A single lysine stands among the acidic and hydrophobic side chains of a mostly helical site on a DUF1128 domain-containing protein from Bacillaceae. This protein is the target, and the binder is a nanobody. None of the nanobodies described here has been made or assayed, so their structures and binding effects are all predictions.

Target sequence: MNLTEATDTNLKYILKEIAAHLQVVNSSIMDPEDYDLDKYDDLKMLYDIVKDKGQLSVSETQAFVQELAEIRK

Starting nanobody: EVQLVESGGGLVQPGGSLRLSCAASGRSFILLAMAWYRQAPGKGRELVAGITVASRTDYADSVKGRFTISRDNAKNTLYLQMNSLRPEDTAVYYCAASFFISSPARLQNPSEFDYWGQGTLVTVSS

Modelled complex:
């Protein structure tokens, strides 16, 4: 999977993968329509940080969701 | 939970150098954005240098070119190399951390940081 380019397809994919990884939140914060593609690199970087990490703790998950809210339009 | 312990402070002459260390406990160091703040007598806390979870950095204008923030993920340790020290650098230096801060602008707001050390005193005086 080539995720280097900021596309709607890639944005949808990384948000889906983030949602699956967190297993805690299935809400509008994971809706691709709430994010501009000019924020794709920020989202991709967060995805890369967590993708190989095991299950996040409650406090880590809460902080991750807060950072998504900061990125969201 | 994250605990932060600073070390390396002390008395140094103007023009001298010090290296501060901040040892972080906990299993998730790589998820932390971290920063050095300082508080001089009679003043509020101010950002000295910060590093986001993606390793983007921000420095106070007064320390640019003299101080360098870095971290060693293998040792769970944040560093501040302070060169060309001046009397106005005298302060208690605090290590601060929070998970997942990715924007350098958020490093400027101390309320964004959930975890704080107890501080280490740096005195720059002849």
């Amino acid at each position: 999977m080539n995720l280097t380019e900021a596309t709607d397809t890639n944005l949808k994919y990384i948000l889906k993968e983030i949602a699956a990884h967190l297993q805690v939140v299935n809400s509008s914060i994971m809706d691709p329509e709430d994010y501009d593609l000019d924020k794709y690199d920020d989202l991709k970087m967060l995805y890369d940080i967590v993708k190989d990490k095991g299950q996040l703790s409650v406090s880590e998950t809460q902080a991750f969701v807060q950072e998504l809210a900061e990125i969201r339009k | 939970e994250v605990q932060l312990v600073e070390s390396g402070g002390g008395l140094v002459q103007p023009g001298g150098s010090l290296r501060l260390s901040c040892a972080a406990s906990g299993r998730s160091f790589i998820l932390l954005a971290m920063a050095w703040y300082r508080q001089a007598p009679g003043k509020g806390r101010e950002l000295v240098a910060g590093i986001t979870v993606a390793s983007r950095t921000d420095y106070a204008d007064s320390v640019k070119g003299r101080f360098t923030i870095s971290r060693d993920n293998a040792k769970n340790t944040l560093y501040l190399q302070m060169n060309s020290l001046r009397p106005e650098d005298t302060a208690v230096y605090y290590c601060a951390a929070s998970f997942f801060i990715s924007s350098p602008a958020r490093l400027q707001n101390p309320s964004e940081f959930d975890y704080w050390g107890q501080g280490t005193l740096v005195t720059v005086s002849s």

Residues are numbered sequentially along each chain, not by an antibody scheme. The target's Lys53 adjoins a nonpolar surface that includes Met45, Leu46, Ile49, Val50, Ala63 and Phe64, bordered by Asp42, Glu60, Glu67 and Glu70. Of the nanobody's three binding loops, CDR1 lies near the target's Lys53 and Glu60, CDR2 near Asp42 and Met45, and CDR3 along the helix running from Glu60 to Glu70. Each candidate is built from, and compared with, the best design so far.

With Phe99Arg, predicted affinity falls. The original CDR3 phenylalanine rests against the target's Glu60, whereas the arginine variant cannot be placed reliably. A nearby acid evidently does not guarantee that a positive charge can replace a ring.

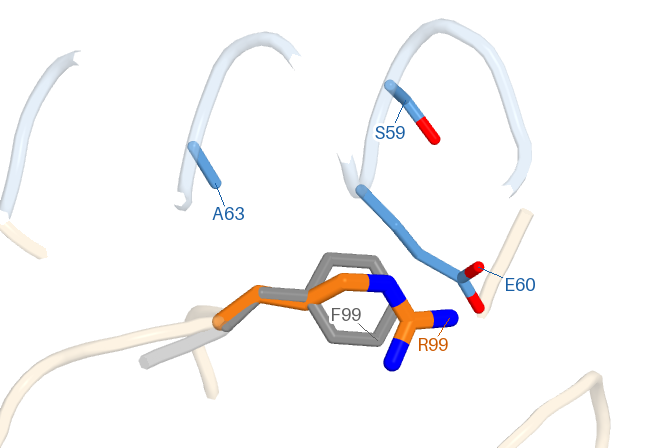
Phe99Arg laid onto the earlier pose, with the old side chain gray, the new one orange and target Ser59, Glu60 and Ala63 blue. Only one of the repeated predictions is pictured each time, with dashes for its possible hydrogen bonds; the discussion ignores those that don't recur across predictions.

Leu31Phe + Ala54Ser is expected to reduce affinity. In the starting nanobody, Leu31 of CDR1 lies against the target's Lys53 and Glu60, and Ala54 of CDR2 against Met45. The candidate has no dependable pose, and either the added bulk or the added polarity could be responsible.

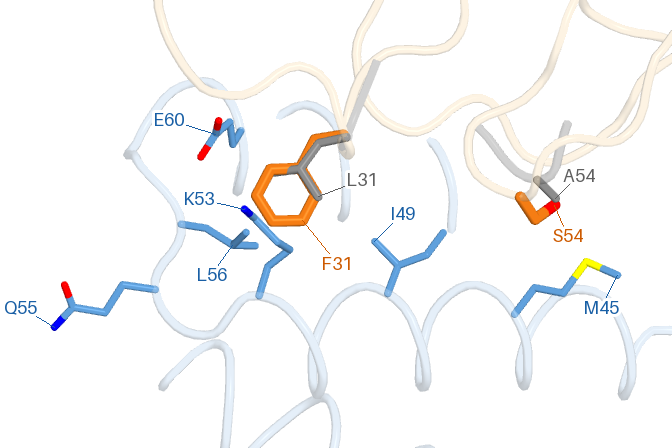
Leu31Phe + Ala54Ser with target Met45, Ile49, Lys53 and Glu60.

Computed binding goes down with Phe100Arg + Ser103His. The nanobody's Phe100 nestles among the target's Val50, Glu60, Ala63 and Phe64, while its Ser103 only grazes Glu67. The new contacts are uncertain. Putting a charge in the ring's largely nonpolar surroundings is a plausible cost, although the histidine may contribute.

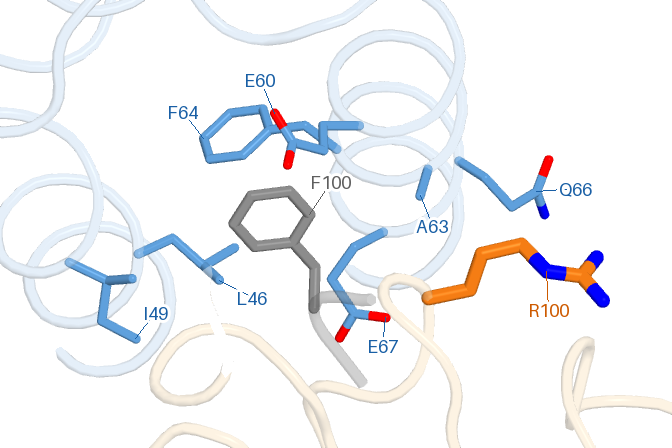
Phe100Arg laid onto the earlier pose beside target Glu60, Ala63 and Phe64.

For Phe100Met + Arg106Pro, predicted affinity falls. Besides the ring, this candidate gives up an arginine that forms a salt bridge with the target's Glu67 and leans on Glu70. Methionine is hydrophobic but flexible, and proline restricts the backbone. With no reliable model of the complex, their effects remain unresolved.

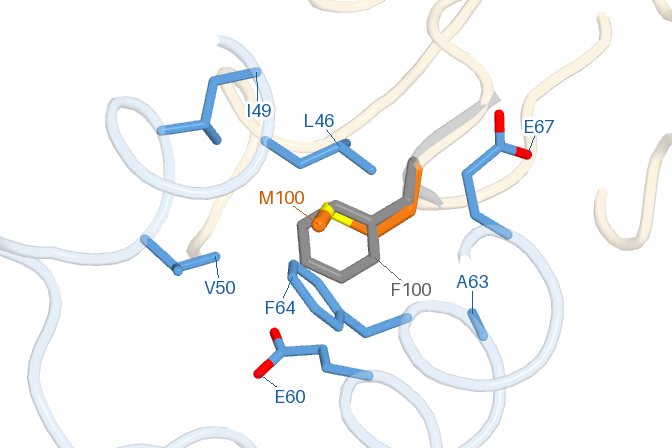
Phe100Met superimposed on the earlier pose near target Val50, Ala63 and Phe64.

Phe100Tyr + Ser102Lys sends computed binding down. The nanobody's Ser102 makes two hydrogen bonds to the target's Glu67, one through its backbone. The candidate puts a long, charged side chain there and adds a hydroxyl to the ring at position 100. Either might crowd the interface, but no trustworthy pose emerges.

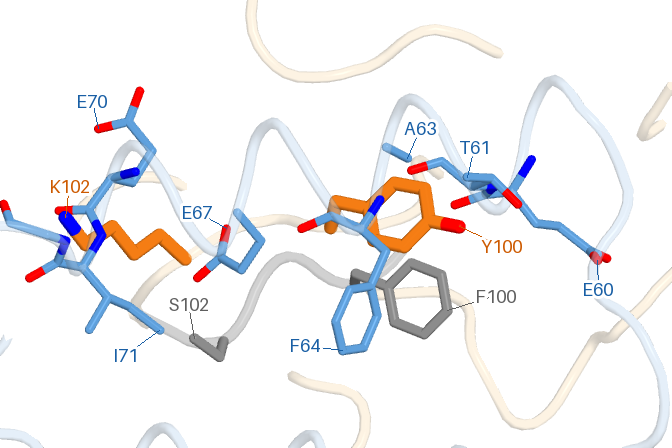
Phe100Tyr + Ser102Lys laid onto the earlier pose with target Phe64, Glu67 and Ile71.

Phe100Lys alone is expected to reduce affinity. A flexible, charged chain replaces the ring that meets the target's Val50, Ala63 and Phe64, and the nanobody's placement becomes uncertain. This loss belongs to position 100, and it suggests that nonpolar packing there is worth more than a charge near the surrounding acids. The starting nanobody remains the best design so far.

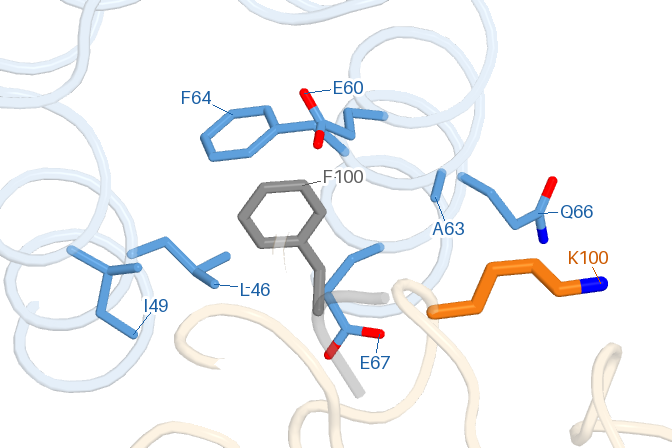
Phe100Lys superimposed on the earlier pose among target Glu60, Ala63, Phe64 and Glu67.

With Ile30Asp, predicted affinity rises. The CDR1 isoleucine has no lasting contact with the target, but aspartate forms a salt bridge with Lys53. The nanobody's Arg56 loses its bridge to the target's Asp42 in this model, a cost that the new pairing appears to outweigh. Asp30 is carried forward.

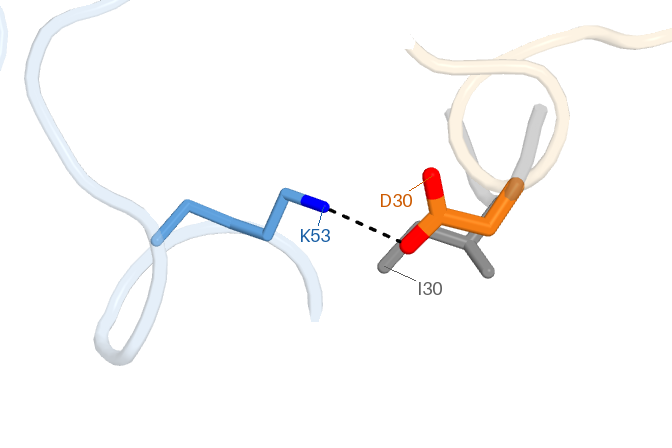
Ile30Asp beside target Lys53.

Computed binding goes up with Ala54Leu. Alanine reaches only the target's Met45, whereas leucine spans Asp42, Met45 and Leu46. Elsewhere, the nanobody's Arg56 regains its bridge and its Ser102 settles against Glu67, though its Val53 draws away from Ile49. The gain probably comes from covering more of the helix's nonpolar surface. Leu54 joins Asp30 in the best design so far.

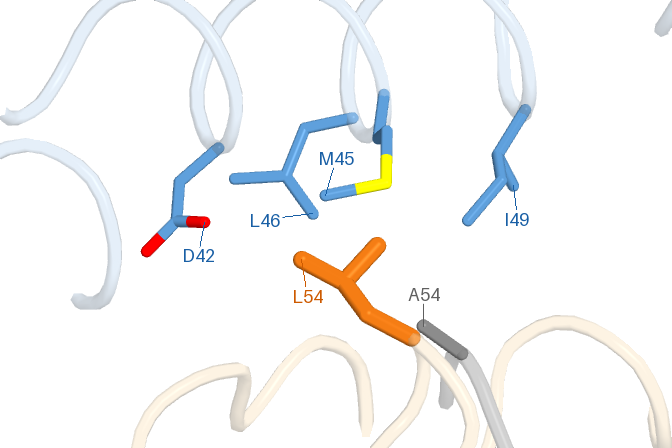
Ala54Leu with target Asp42, Met45, Leu46 and Ile49.

Ile101Arg leaves predicted affinity about the same. Isoleucine just brushes the target's Glu67, and arginine makes only glancing contact with Ala63, Gln66 and Glu67. No salt bridge forms, which may be why the charge adds little. Ile101 is retained.

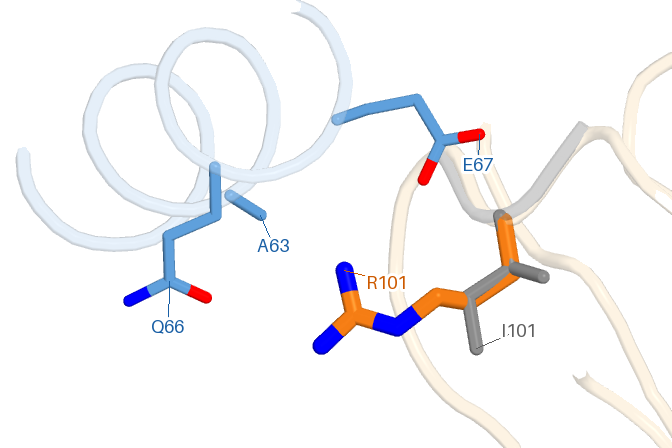
Ile101Arg near target Ala63, Gln66 and Glu67.

With Arg106Gly, computed binding holds roughly steady. The salt bridge to the target's Glu67 and the contact with Glu70 both disappear, while the nanobody's Phe100 gains contact with Glu67. That packing may compensate, or the bridge may be worth little, as is common when water competes for the charges. The change is not kept.

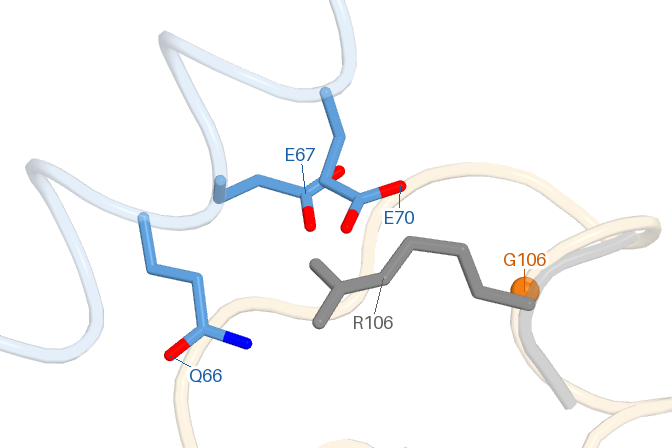
Arg106Gly beside target Gln66, Glu67 and Glu70.

Ser102Tyr is expected to reduce affinity. Tyrosine touches the target's Asp42, Leu46, Glu67 and Ile71 and keeps the backbone hydrogen bond to Glu67, but serine's side-chain bond is lost. The nanobody's Phe100 also trades contact with the target's Leu56 for Glu67. Broader contact seems a poor exchange for a small, well-placed hydroxyl.

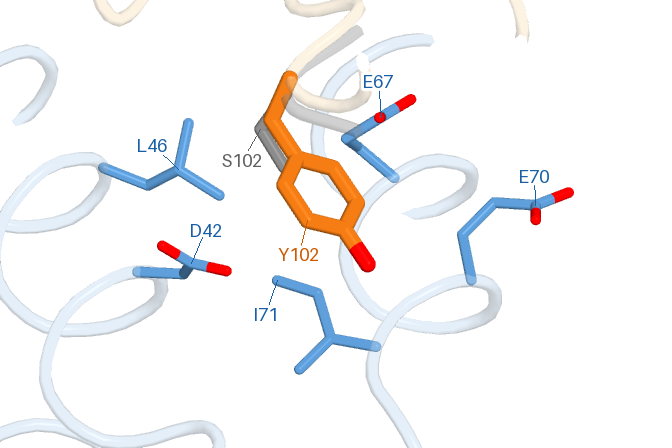
Ser102Tyr among target Asp42, Leu46, Glu67 and Ile71.

Predicted affinity falls sharply with Asp30Tyr + Phe100Asn. One change removes the charge that pairs with the target's Lys53, and the other puts a small polar amide where a ring meets Val50, Leu56, Glu60, Ala63 and Phe64. No convincing pose results. Both losses probably matter, but their shares cannot be separated.

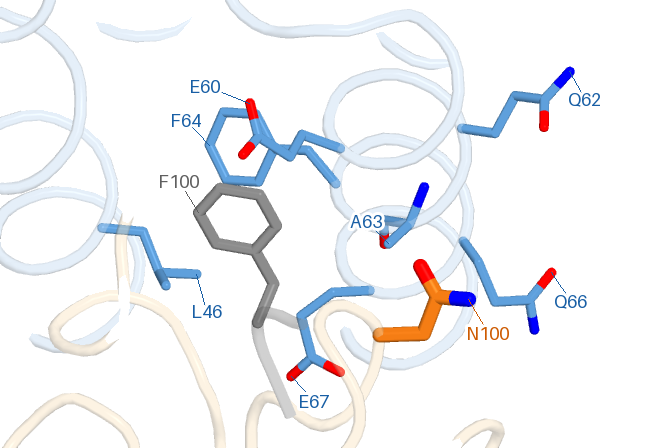
Phe100Asn laid onto the earlier pose near target Glu60, Ala63 and Phe64.

For Leu31Ile + Leu54Tyr, computed binding goes down steeply. Isoleucine preserves the contacts with the target's Lys53 and Glu60. Tyrosine lies on the target's Met45 and Ile49 and hydrogen-bonds to the Met45 backbone, but gives up Asp42 and Leu46. The nanobody's Val53 returns to Ile49, and its Ser102 fits less closely against Glu67. The rearrangement points toward position 54, without clearing the isoleucine.

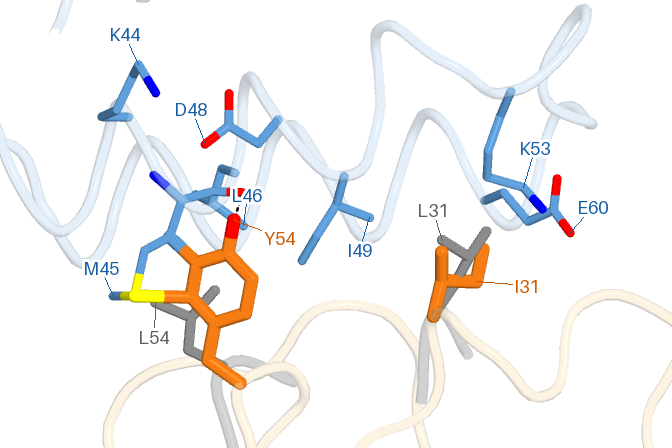
Leu31Ile + Leu54Tyr with target Met45, Leu46, Ile49, Lys53 and Glu60.

Leu54Pro is expected to reduce affinity greatly. Of leucine's three target partners, proline keeps only Met45. The nanobody's Leu31 also loses contact with Glu60, although its Val53 regains Ile49. Short reach is a likely cause, as with alanine, and proline may distort CDR2 as well.

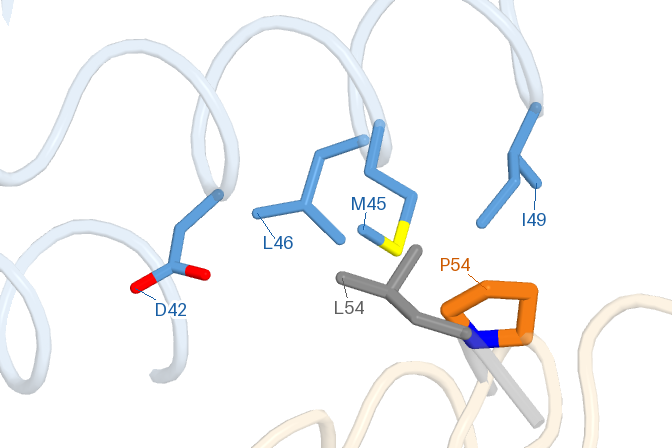
Leu54Pro beside target Asp42, Met45, Leu46 and Ile49.

Phe99Tyr makes little difference to computed binding. Either ring rests on the target's Glu60, and a new contact between the nanobody's Arg27 and the target's Ser57 brings no evident benefit. Set beside the arginine result, this suggests that the ring is the useful feature. Phe99 stays.

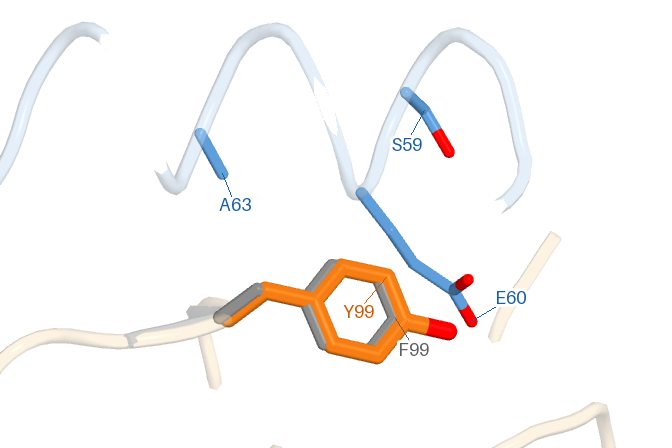
Phe99Tyr near target Ser59, Glu60 and Ala63.

Ser98Met + Glu112Arg is expected to enhance affinity. The nanobody's Glu112 holds a negative charge close to the target's Glu70, and arginine turns that repulsion into a salt bridge. Methionine skims the target's Ala63, where serine has no stable contact, and the nanobody's Phe100 extends its packing to Glu67. The charge reversal is the more natural explanation, but neither change is tried alone. Both are carried forward.

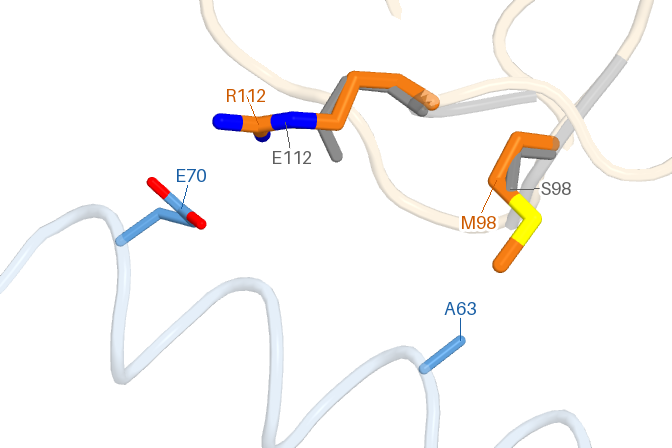
Ser98Met + Glu112Arg with target Ala63 and Glu70.

With Ser102Phe, predicted affinity falls a long way. The ring contacts the target's Asp42, Leu46, Glu67 and Ile71, but both hydrogen bonds to Glu67 vanish. The nanobody's Leu54 also loses Asp42 and Leu46, and its Phe100 loses Glu67. The new ring appears to compete for surface that CDR2 already covers.

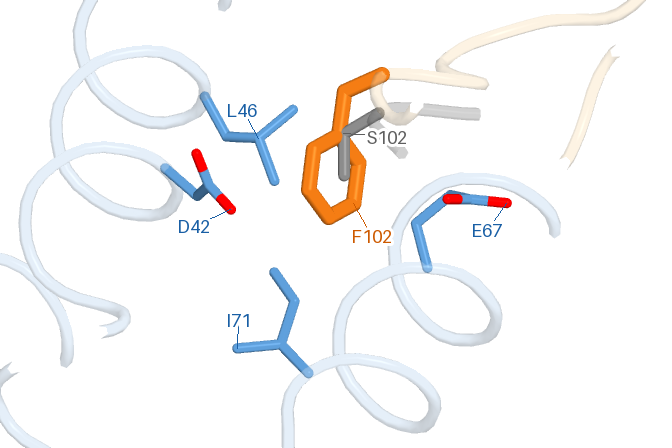
Ser102Phe among target Asp42, Leu46, Glu67 and Ile71.

Computed binding goes far down with Val53Ala + Phe100Tyr. In the best design so far, Val53 only lightly touches the target's Leu46 and Ile49, whereas Phe100 is closely surrounded. The candidate cannot be positioned with confidence. A poorly accommodated hydroxyl would fit both candidates containing Tyr100, although each carries a second change.

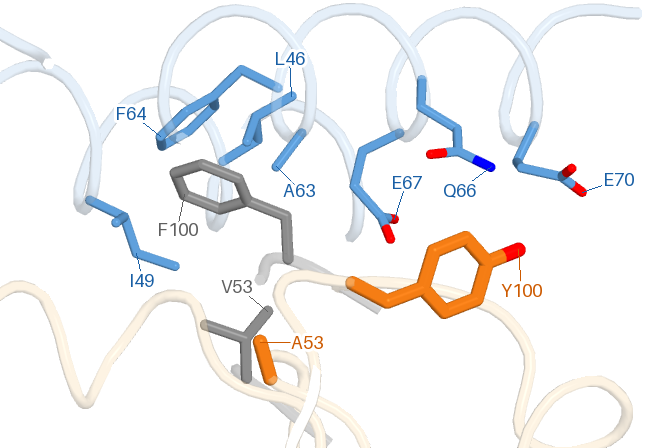
Val53Ala + Phe100Tyr with target Leu46, Ile49, Ala63 and Phe64.

For Met98His + Ser102Gly, predicted affinity falls. Histidine, like methionine, only grazes the target's Ala63. Glycine keeps the backbone hydrogen bond to Glu67 but lacks serine's side-chain bond and its packing against Leu46 and Glu67. The nanobody's Phe100 also slips from Glu67, while its Val53 regains Ile49. Losing serine is the likelier cause, though it is not isolated here.

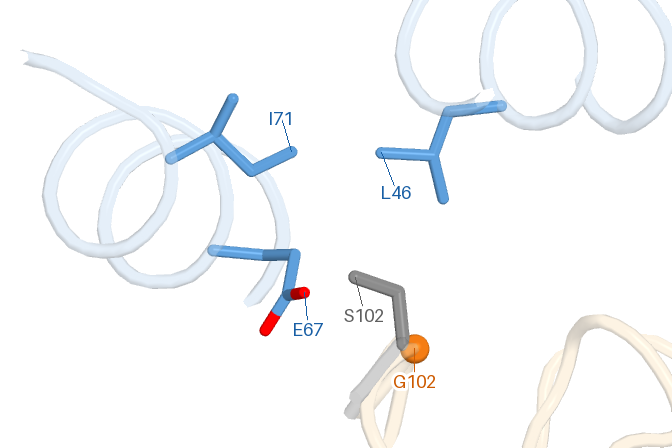
Ser102Gly beside target Leu46, Glu67 and Ile71.

The best design overall carries Ile30Asp + Ala54Leu + Ser98Met + Glu112Arg. Its predicted affinity is far above that of the starting nanobody, and its interface is modelled with confidence.

Final nanobody: EVQLVESGGGLVQPGGSLRLSCAASGRSFDLLAMAWYRQAPGKGRELVAGITVLSRTDYADSVKGRFTISRDNAKNTLYLQMNSLRPEDTAVYYCAAMFFISSPARLQNPSRFDYWGQGTLVTVSS

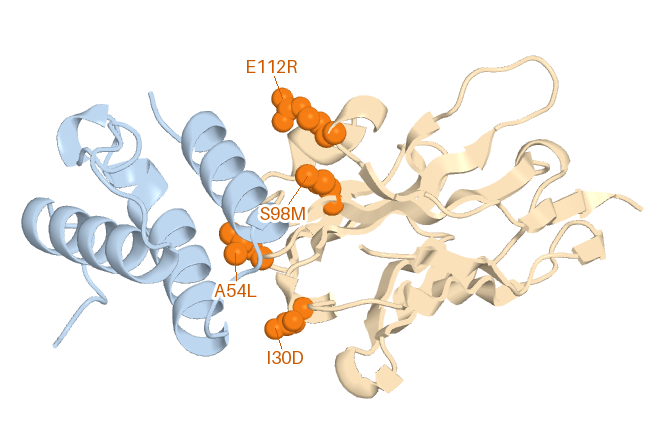
The final complex, with the target pale blue, the nanobody pale orange and the side chains that differ from the start as orange spheres.

Against this target, the predictions favor a binder that covers the nonpolar surface with closely fitting side chains. Phenylalanine at binder position 100 sits against the target's Val50, Ala63 and Phe64, and every candidate replacing it fares worse, although only lysine is tried alone. Leucine at position 54 reaches across the target's Asp42, Met45 and Leu46. Position 102 is best served by serine, which hydrogen-bonds to Glu67 while leaving room for that leucine. Position 99 accepts either phenylalanine or tyrosine against Glu60.

Around this core, the predictions favor complementary charges: an acid at binder position 30 facing the target's Lys53 and, probably, arginine at 112 facing Glu70, a change assessed only together with Met98. The nanobody's Arg27 and Arg56 also pair with the target's Glu60 and Asp42, but are never varied, while positions 101 and 106 tolerate the changes tried. The choices to avoid are a positive charge in place of the ring at 99 or 100, a short side chain or proline at 54, and a bulky ring at 102, even though it touches more of the target.